User: The target is the bacterial flagellar assembly factor FliW: MKIVSKAYGEIEVDERQCIAFPNGLPGFERLNEFVLMDAHQQPFYWLQSTELVEVAFVMIDPHIFRPDYAVDPAPEDLEDLGFQDGDELLVFAILTIPEEQRRMTANLQGPILINKRNRVAKQIIHTDQRWQVRHNIFEELARTRAC

The starting minibinder is: QKTLEIERRLPEELRHKLPRFKKNFKRLLEFFKDIESVDAERHDDGSITFTLYFADEEAMERFKNN

Computed backbone of the complex, before any changes:
């Protein structure tokens, strides 16, 4: 199928890349249809609205820089995701990438969860104080040792 | 000197993910303009040493002094 992306203009994507957000995202509750695609720059992803081209988010799998990252979805979140025993949830953090790269942050408090089986997604909100909205990735990467 | 070494380790229960972590962490490092290239070496104890190569001393110092 063909879509218009903010980053790359008109592109062709596989229907398996389509992701439903039944309740949208905070601040974009009326946008329910997105496409998940690899960014040209690895290891990033784009989450592109198919309904409003100006709405797109750059994301990363937070385990890439924080292997101890864990989600604990509430029962309500699992219900919204149509979660069944044995389902796999993909986890992404929305990035903010300013011109100065060392100011790059990830929203670890509000990850995007995608149920791989049914392609339904939701942004959840953590209560664990280890995970912050503006987690500085550069500081994580610049540490000599992570243990 | 135009190199810096950093070390990362996965918990034992996550060691099956080590090859993917090594690849993706290296790619994330390579995103930064000051880093010219990255080599990664996996060790038997579950650690990985990433060697970061910089074009010049100034680029390396900008990375270190954050």
């Amino acid at each position: 199928m063909k879509i218009v992306s903010k980053a790359y203009g008109e592109i062709e994507v596989d229907e398996r890349q389509c992701i439903a957000f039944p309740n949208g995202l905070p601040g974009f509750e009326r946008l329910n249809e997105f496409v998940l695609m690899d960014a040209h720059q690895q290891p990033f992803y784009w989450l592109q609205s198919t309904e409003l081209v100006e709405v797109a988010f750059v994301m990363i799998d937070p385990h890439i820089f924080r292997p101890d990252y864990a989600v604990d979805p509430a029962p309500e979140d699992l219900e919204d995701l149509g979660f069944q025993d044995g389902d796999e949830l993909l986890v992404f953090a929305i990035l903010t990438i300013p011109e100065e790269q060392r100011r790059m942050t990830a929203n670890l408090q509000g990850p995007i969860l995608i149920n791989k089986r049914n392609r339904v997604a939701k942004q959840i909100i953590h209560t664990d104080q280890r995970w912050q909205v503006r987690h500085n990735i550069f500081e994580e990467l610049a540490r000599t040792r992570a243990c | 000197q135009k190199t810096l070494e950093i070390e990362r380790r996965l918990p034992e229960e996550l060691r099956h993910k080590l090859p993917r972590f090594k690849k993706n962490f290296k790619r994330l490092l390579e995103f930064f303009k000051d880093i010219e290239s990255v080599d990664a070496e996996r060790h038997d104890d579950g650690s990985i040493t990433f060697t970061l190569y910089f074009a010049d001393e100034e680029a390396m110092e900008r990375f270190k002094n954050n």

Model: Every structure and effect described here comes from a computational prediction of the interface, and none is measured.

User: What does Phe32→Arg do in the binder's first helix?

Model: Predicted binding is greatly reduced. Phe32 rests against the target's Gln101, Met104, Phe138 and Leu141, whereas the mutant cannot be placed reliably. This mostly nonpolar pocket probably cannot compensate for burying a charge.

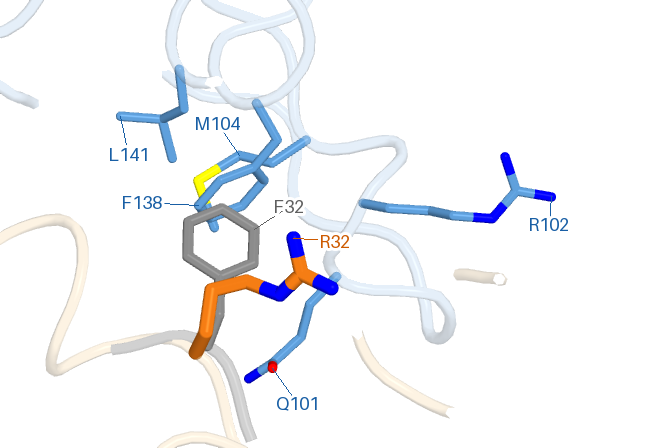
Phe32→Arg, with the old side chain gray, the new one orange, and target residues Gln101, Met104, Phe138 and Leu141 blue. The close-ups each come from a single predicted structure, whose polar contacts are dashed; the discussion ignores those that don't recur across predictions.

User: And Asn24→Phe/Phe32→Tyr?

Model: This mutant comes out far behind in the prediction, with no dependable binding geometry. Asn24, also in the first helix, touches target Ile64 in the parent. A ring there may crowd the interface, or tyrosine's hydroxyl may suit the Phe32 pocket poorly; the two effects cannot be separated.

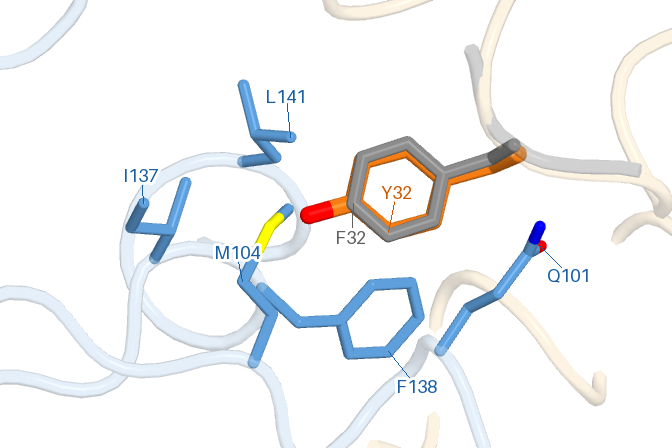
Phe32→Tyr beside target Gln101, Met104, Ile137, Phe138 and Leu141.

User: What about Arg8→Asn, in the first strand?

Model: Predicted affinity falls sharply. Arg8 hydrogen-bonds to the target backbone at Glu140, Leu141 and Arg143, where a helix ends and exposed carbonyls can welcome a positive group. Asparagine is neutral and probably too short to substitute, and the mutant's placement is uncertain.

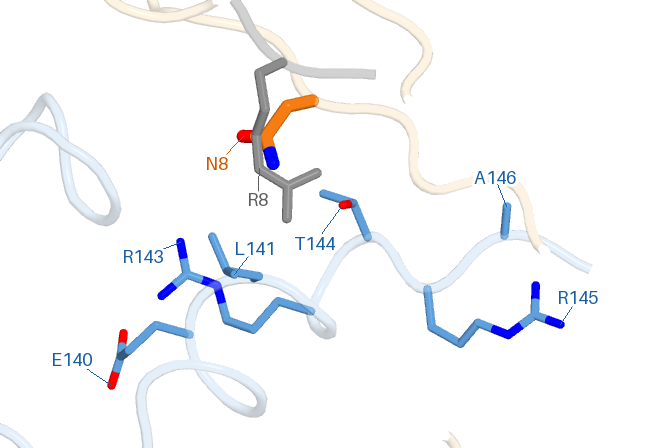
Arg8→Asn with target Glu140, Leu141, Arg143 and Ala146.

User: How does Phe21→His fare?

Model: The modelled interface deteriorates. Phe21, in the first helix, lies against target Ile64 and Pro67. Histidine keeps the Pro67 contact and hydrogen-bonds to Ile64's backbone, but the binder shifts. Its Leu14 and Lys17 reach target Asp68 and Pro67, while its strand loses interactions with target Thr144 and Arg145, apparently a poor trade.

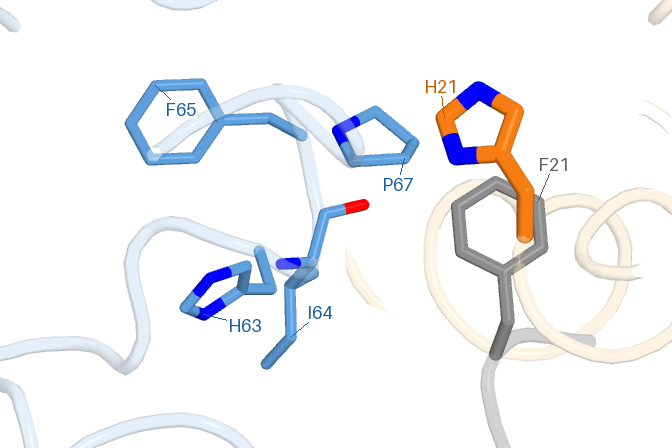
Phe21→His near target Ile64, Phe65 and Pro67.

User: What happens with Phe63→Leu, in the second helix?

Model: Predicted affinity is much lower. Phe63 spans target Phe138 and Ala142, while leucine reaches only Phe138. Binder Ile6 and Arg8 gain some packing, but Glu7 loses its backbone hydrogen bonds to target Thr144 and Ala146 and its salt bridge to Arg145. The ring may help hold the strand in position.

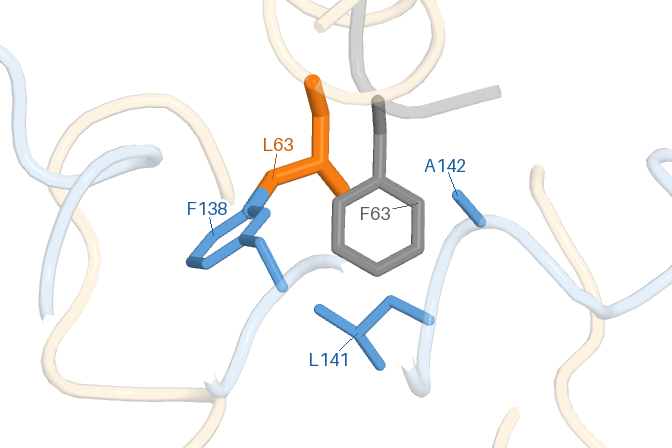
Phe63→Leu with target Phe138, Leu141 and Ala142.

User: And Ile6→His/Phe21→Met?

Model: Predicted binding is strongly reduced. In the parent, strand residue Ile6 touches target Thr144 and Phe21 covers target Ile64 and Pro67; the mutant yields no trustworthy complex. Losing a strand-favoring side chain or a rigid ring could be responsible, but neither mutation is isolated.

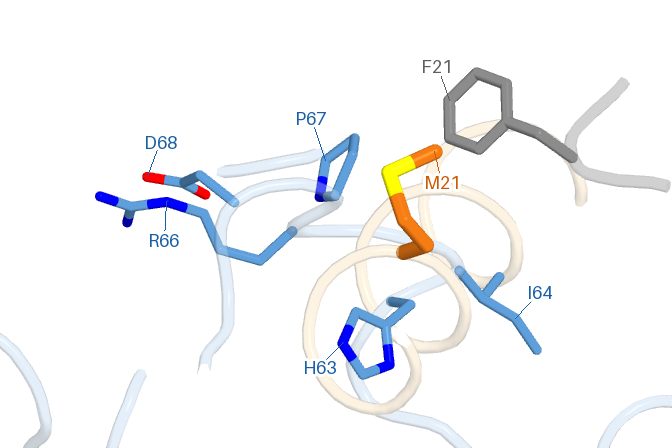
Phe21→Met, laid onto the parent's pose, near target His63, Ile64 and Pro67.

User: What does Leu28→Phe do?

Model: The modelled interface deteriorates severely. From the first helix, Leu28 nestles among target Pro43, Phe44, Ile60, Ile64, Phe65 and Leu141. With phenylalanine no convincing arrangement emerges, suggesting that this hydrophobic pocket has little room for a larger, flatter group.

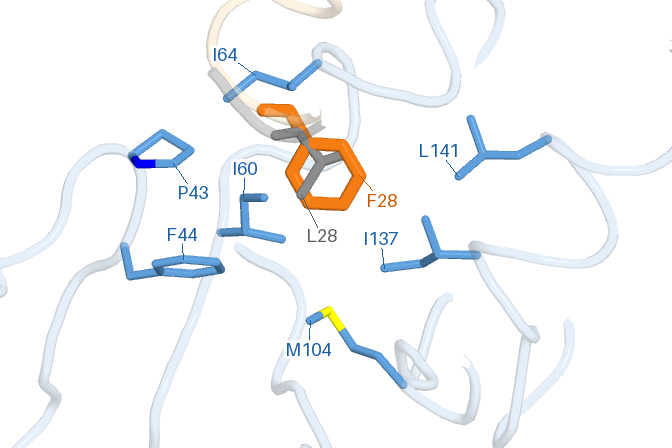
Leu28→Phe amid target Pro43, Phe44, Ile60, Ile64 and Leu141.

User: What about Leu14→Arg?

Model: Predicted binding is improved, and this mutant becomes the parent. Leu14, in a loop, only grazes target Pro67. Arginine lies against target His63, and binder Pro11 now contacts Pro67. A long side chain with a water-friendly tip plausibly suits this edge of the interface.

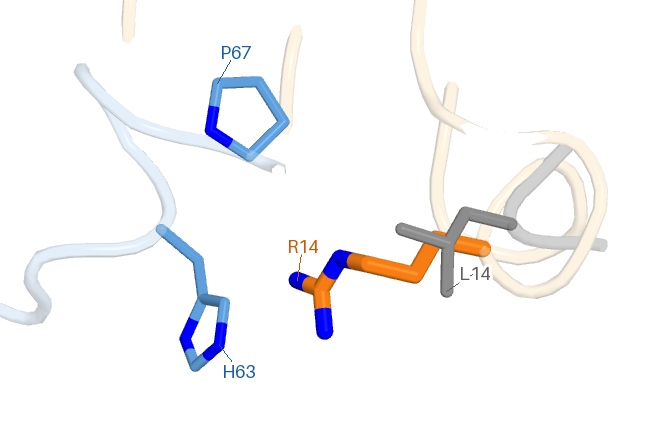
Leu14→Arg with target His63 and Pro67.

User: How does Phe32→Leu compare with that parent?

Model: It comes out far behind in the prediction. The ring's packing against target Gln101, Met104, Phe138 and Leu141 gives way to an unreliable placement. Taken with arginine and tyrosine, this suggests that the pocket needs both phenylalanine's shape and its nonpolar character.

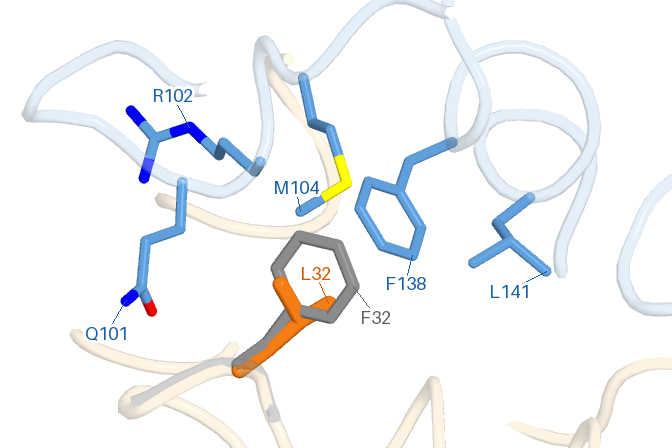
Phe32→Leu beside target Gln101, Met104, Phe138 and Leu141.

User: And its neighbor, Phe31→Ile?

Model: Predicted affinity falls steeply. Phe31 reaches across target Gln41, Phe44, Ile97, Gln101 and Met104, and its backbone hydrogen-bonds to Gln101. Isoleucine retains only Phe44, probably because it is shorter. Binder Leu28 and Phe32 also lose contact with target Phe65 and Met104, respectively.

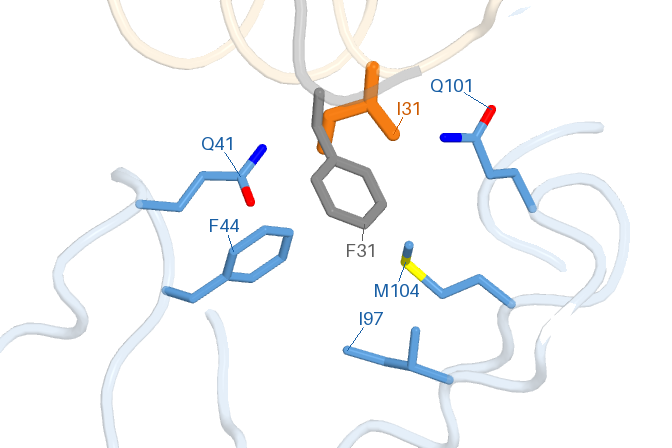
Phe31→Ile with target Gln41, Phe44, Ile97, Gln101 and Met104.

User: What comes of Glu5→Asp?

Model: Predicted binding is greatly reduced. Glu5 only brushes target Thr144, so its contacts do not explain why the mutant has no dependable placement. Aspartate's low preference for strands is one possible cause.

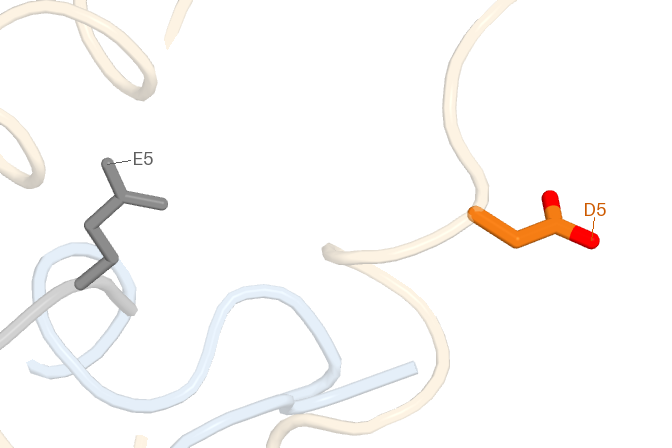
Glu5→Asp laid onto the parent's pose, with no target residue close enough to draw.

User: And Arg8→Gly?

Model: Predicted affinity is far lower, and the complex becomes uncertain. Glycine has no side chain to bond with the target backbone at Glu140, Leu141 and Arg143 or to touch Ala146. As with asparagine, the loss of arginine's reach and charge is a likely cause.

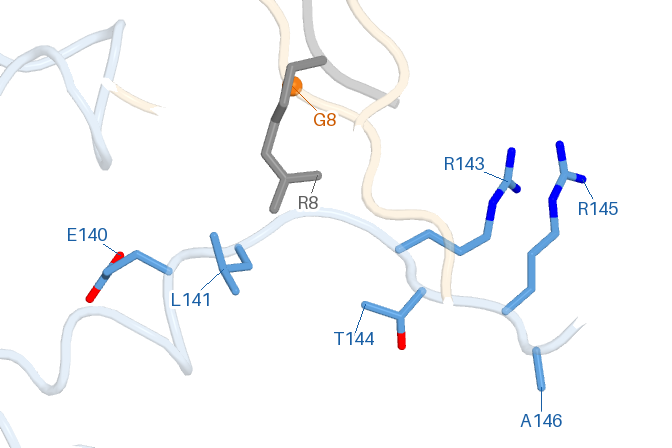
Arg8→Gly near target Glu140, Leu141, Arg143 and Ala146.

User: What does Lys33→Ala/Asn66→Gln do?

Model: The modelled interface improves, and both mutations join Arg14 in the parent. Loop residue 33 gives up its packing and backbone hydrogen bond with target Gln101, while terminal Gln66 touches target Phe138 and Glu139 as asparagine does. Binder Phe32 gains target Arg102 and Ile137, and binder Arg62 makes a backbone hydrogen bond to Arg102, although Arg8 leaves target Ala146. Closer seating around Phe32 may explain the gain, but neither mutation can be credited alone.

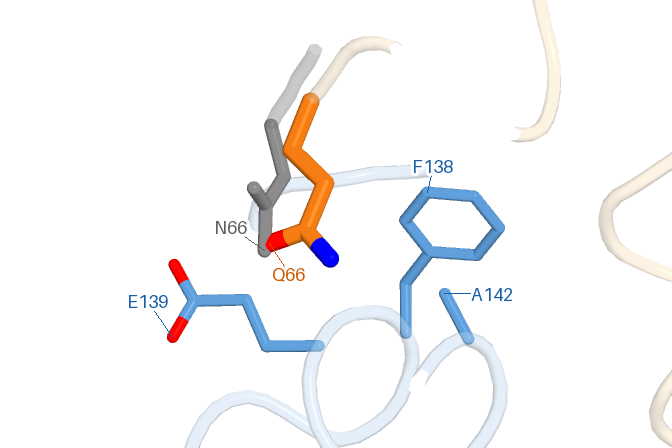
Asn66→Gln with target Phe138, Glu139 and Ala142.

User: How does Arg14→Gln fare?

Model: Predicted affinity falls. Glutamine exchanges the contact with target His63 for a hydrogen bond to Pro67's backbone. The binder regains interactions with target Ala146 and Gln101, but its Phe32 loses target Arg102 and Ile137. Neither leucine nor glutamine engages His63, so arginine's length may matter.

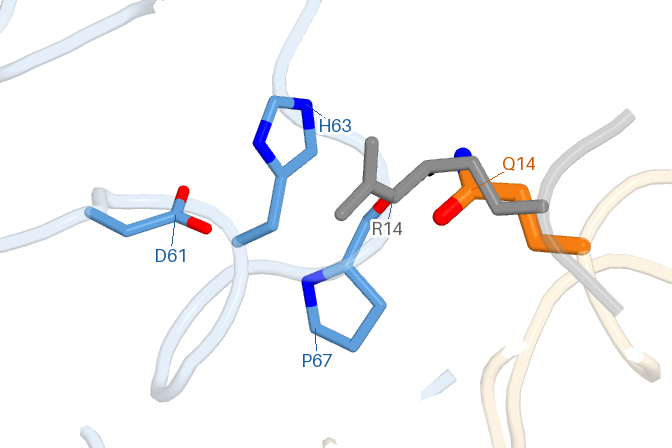
Arg14→Gln near target Asp61, His63 and Pro67.

User: What about Glu30→His, in the first helix?

Model: This mutant comes out ahead in the prediction and becomes the parent. Neither side chain makes a lasting contact with the target. Binder Ile6 and Arg8 gain packing on target Ala142 and Ala146, while Glu7 loses its backbone bond to Ala146. The effect seems indirect, and these contacts do not clearly explain it.

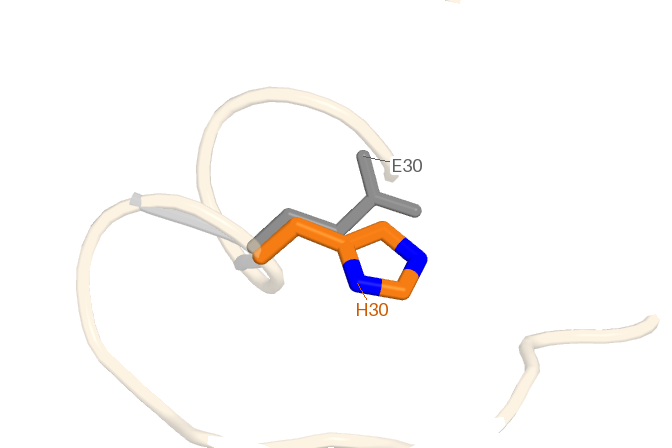
Glu30→His, with no target residue near enough to show.

User: What does Phe31→Ile do in this parent?

Model: Predicted binding is reduced, though less severely than before. Isoleucine keeps target Gln41 and Phe44 and makes a backbone hydrogen bond to Gln101, but lacks the ring's packing against Gln101 and Met104. Binder Phe32 gains target Leu141, while the strand loses contacts with target Ala142, Thr144 and Ala146. In both backgrounds, isoleucine seems too small to span this surface.

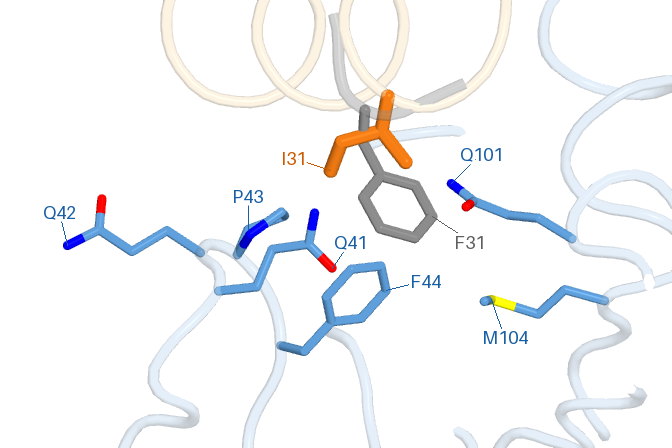
Phe31→Ile beside target Gln41, Phe44, Gln101 and Met104.

User: And Leu4→Ala?

Model: Predicted binding is essentially unchanged, so the parent keeps Leu4. Neither side chain at this strand position steadily touches the target. Small changes elsewhere appear to cancel: binder Ile6 moves from target Ala142 to Thr144, Glu7 regains its bond to target Ala146, and binder Phe32 replaces Leu29 against target Leu141.

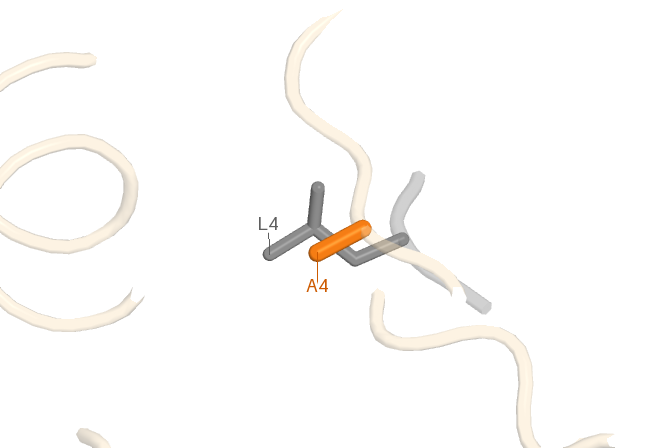
Leu4→Ala, with no target residue within drawing range.

User: Which design is best overall?

Model: The one carrying Leu14→Arg/Glu30→His/Lys33→Ala/Asn66→Gln, which has a confidently modelled interface and much higher predicted affinity than the start: QKTLEIERRLPEERRHKLPRFKKNFKRLLHFFADIESVDAERHDDGSITFTLYFADEEAMERFKNQ

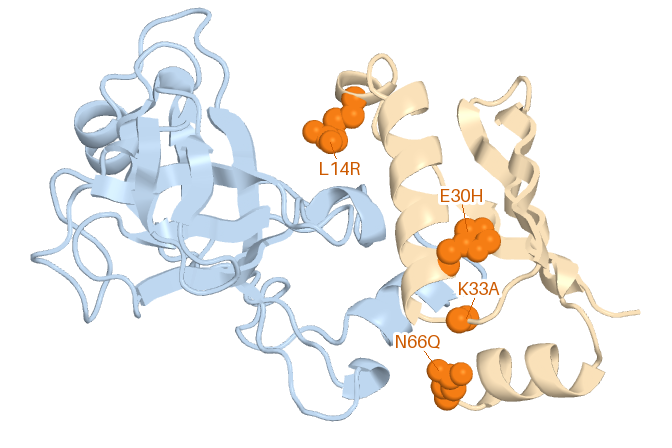
The whole final complex, with the target pale blue, the binder pale orange and the side chains that differ from the start as orange spheres.

User: What does FliW want from a binder?

Model: The predictions favor a closely fitted hydrophobic helix face. Binder Leu28 fills the pocket around target Phe44, Ile64 and Leu141. Phenylalanines flank it: position 21 against target Ile64 and Pro67, position 31 between Phe44 and Met104, and position 32 beside Met104 and Phe138. From the second helix, binder Phe63 covers target Phe138 and Ala142.

They also favor polar anchoring along the binder's strand, with Arg8 bonding to the backbone at the end of the target helix and Glu7 pairing with target Thr144 and Arg145. At the edge, a long arginine at binder position 14 reaches target His63. His30 and the Ala33/Gln66 pair are favored too, for less certain reasons.

The changes to avoid, by these predictions, are shrinking the interface phenylalanines or making them polar, enlarging Leu28, shortening Arg8 or Arg14, and placing aspartate at position 5. A new hydrogen bond at binder position 14 or 21 does not appear to repay the interactions lost with it.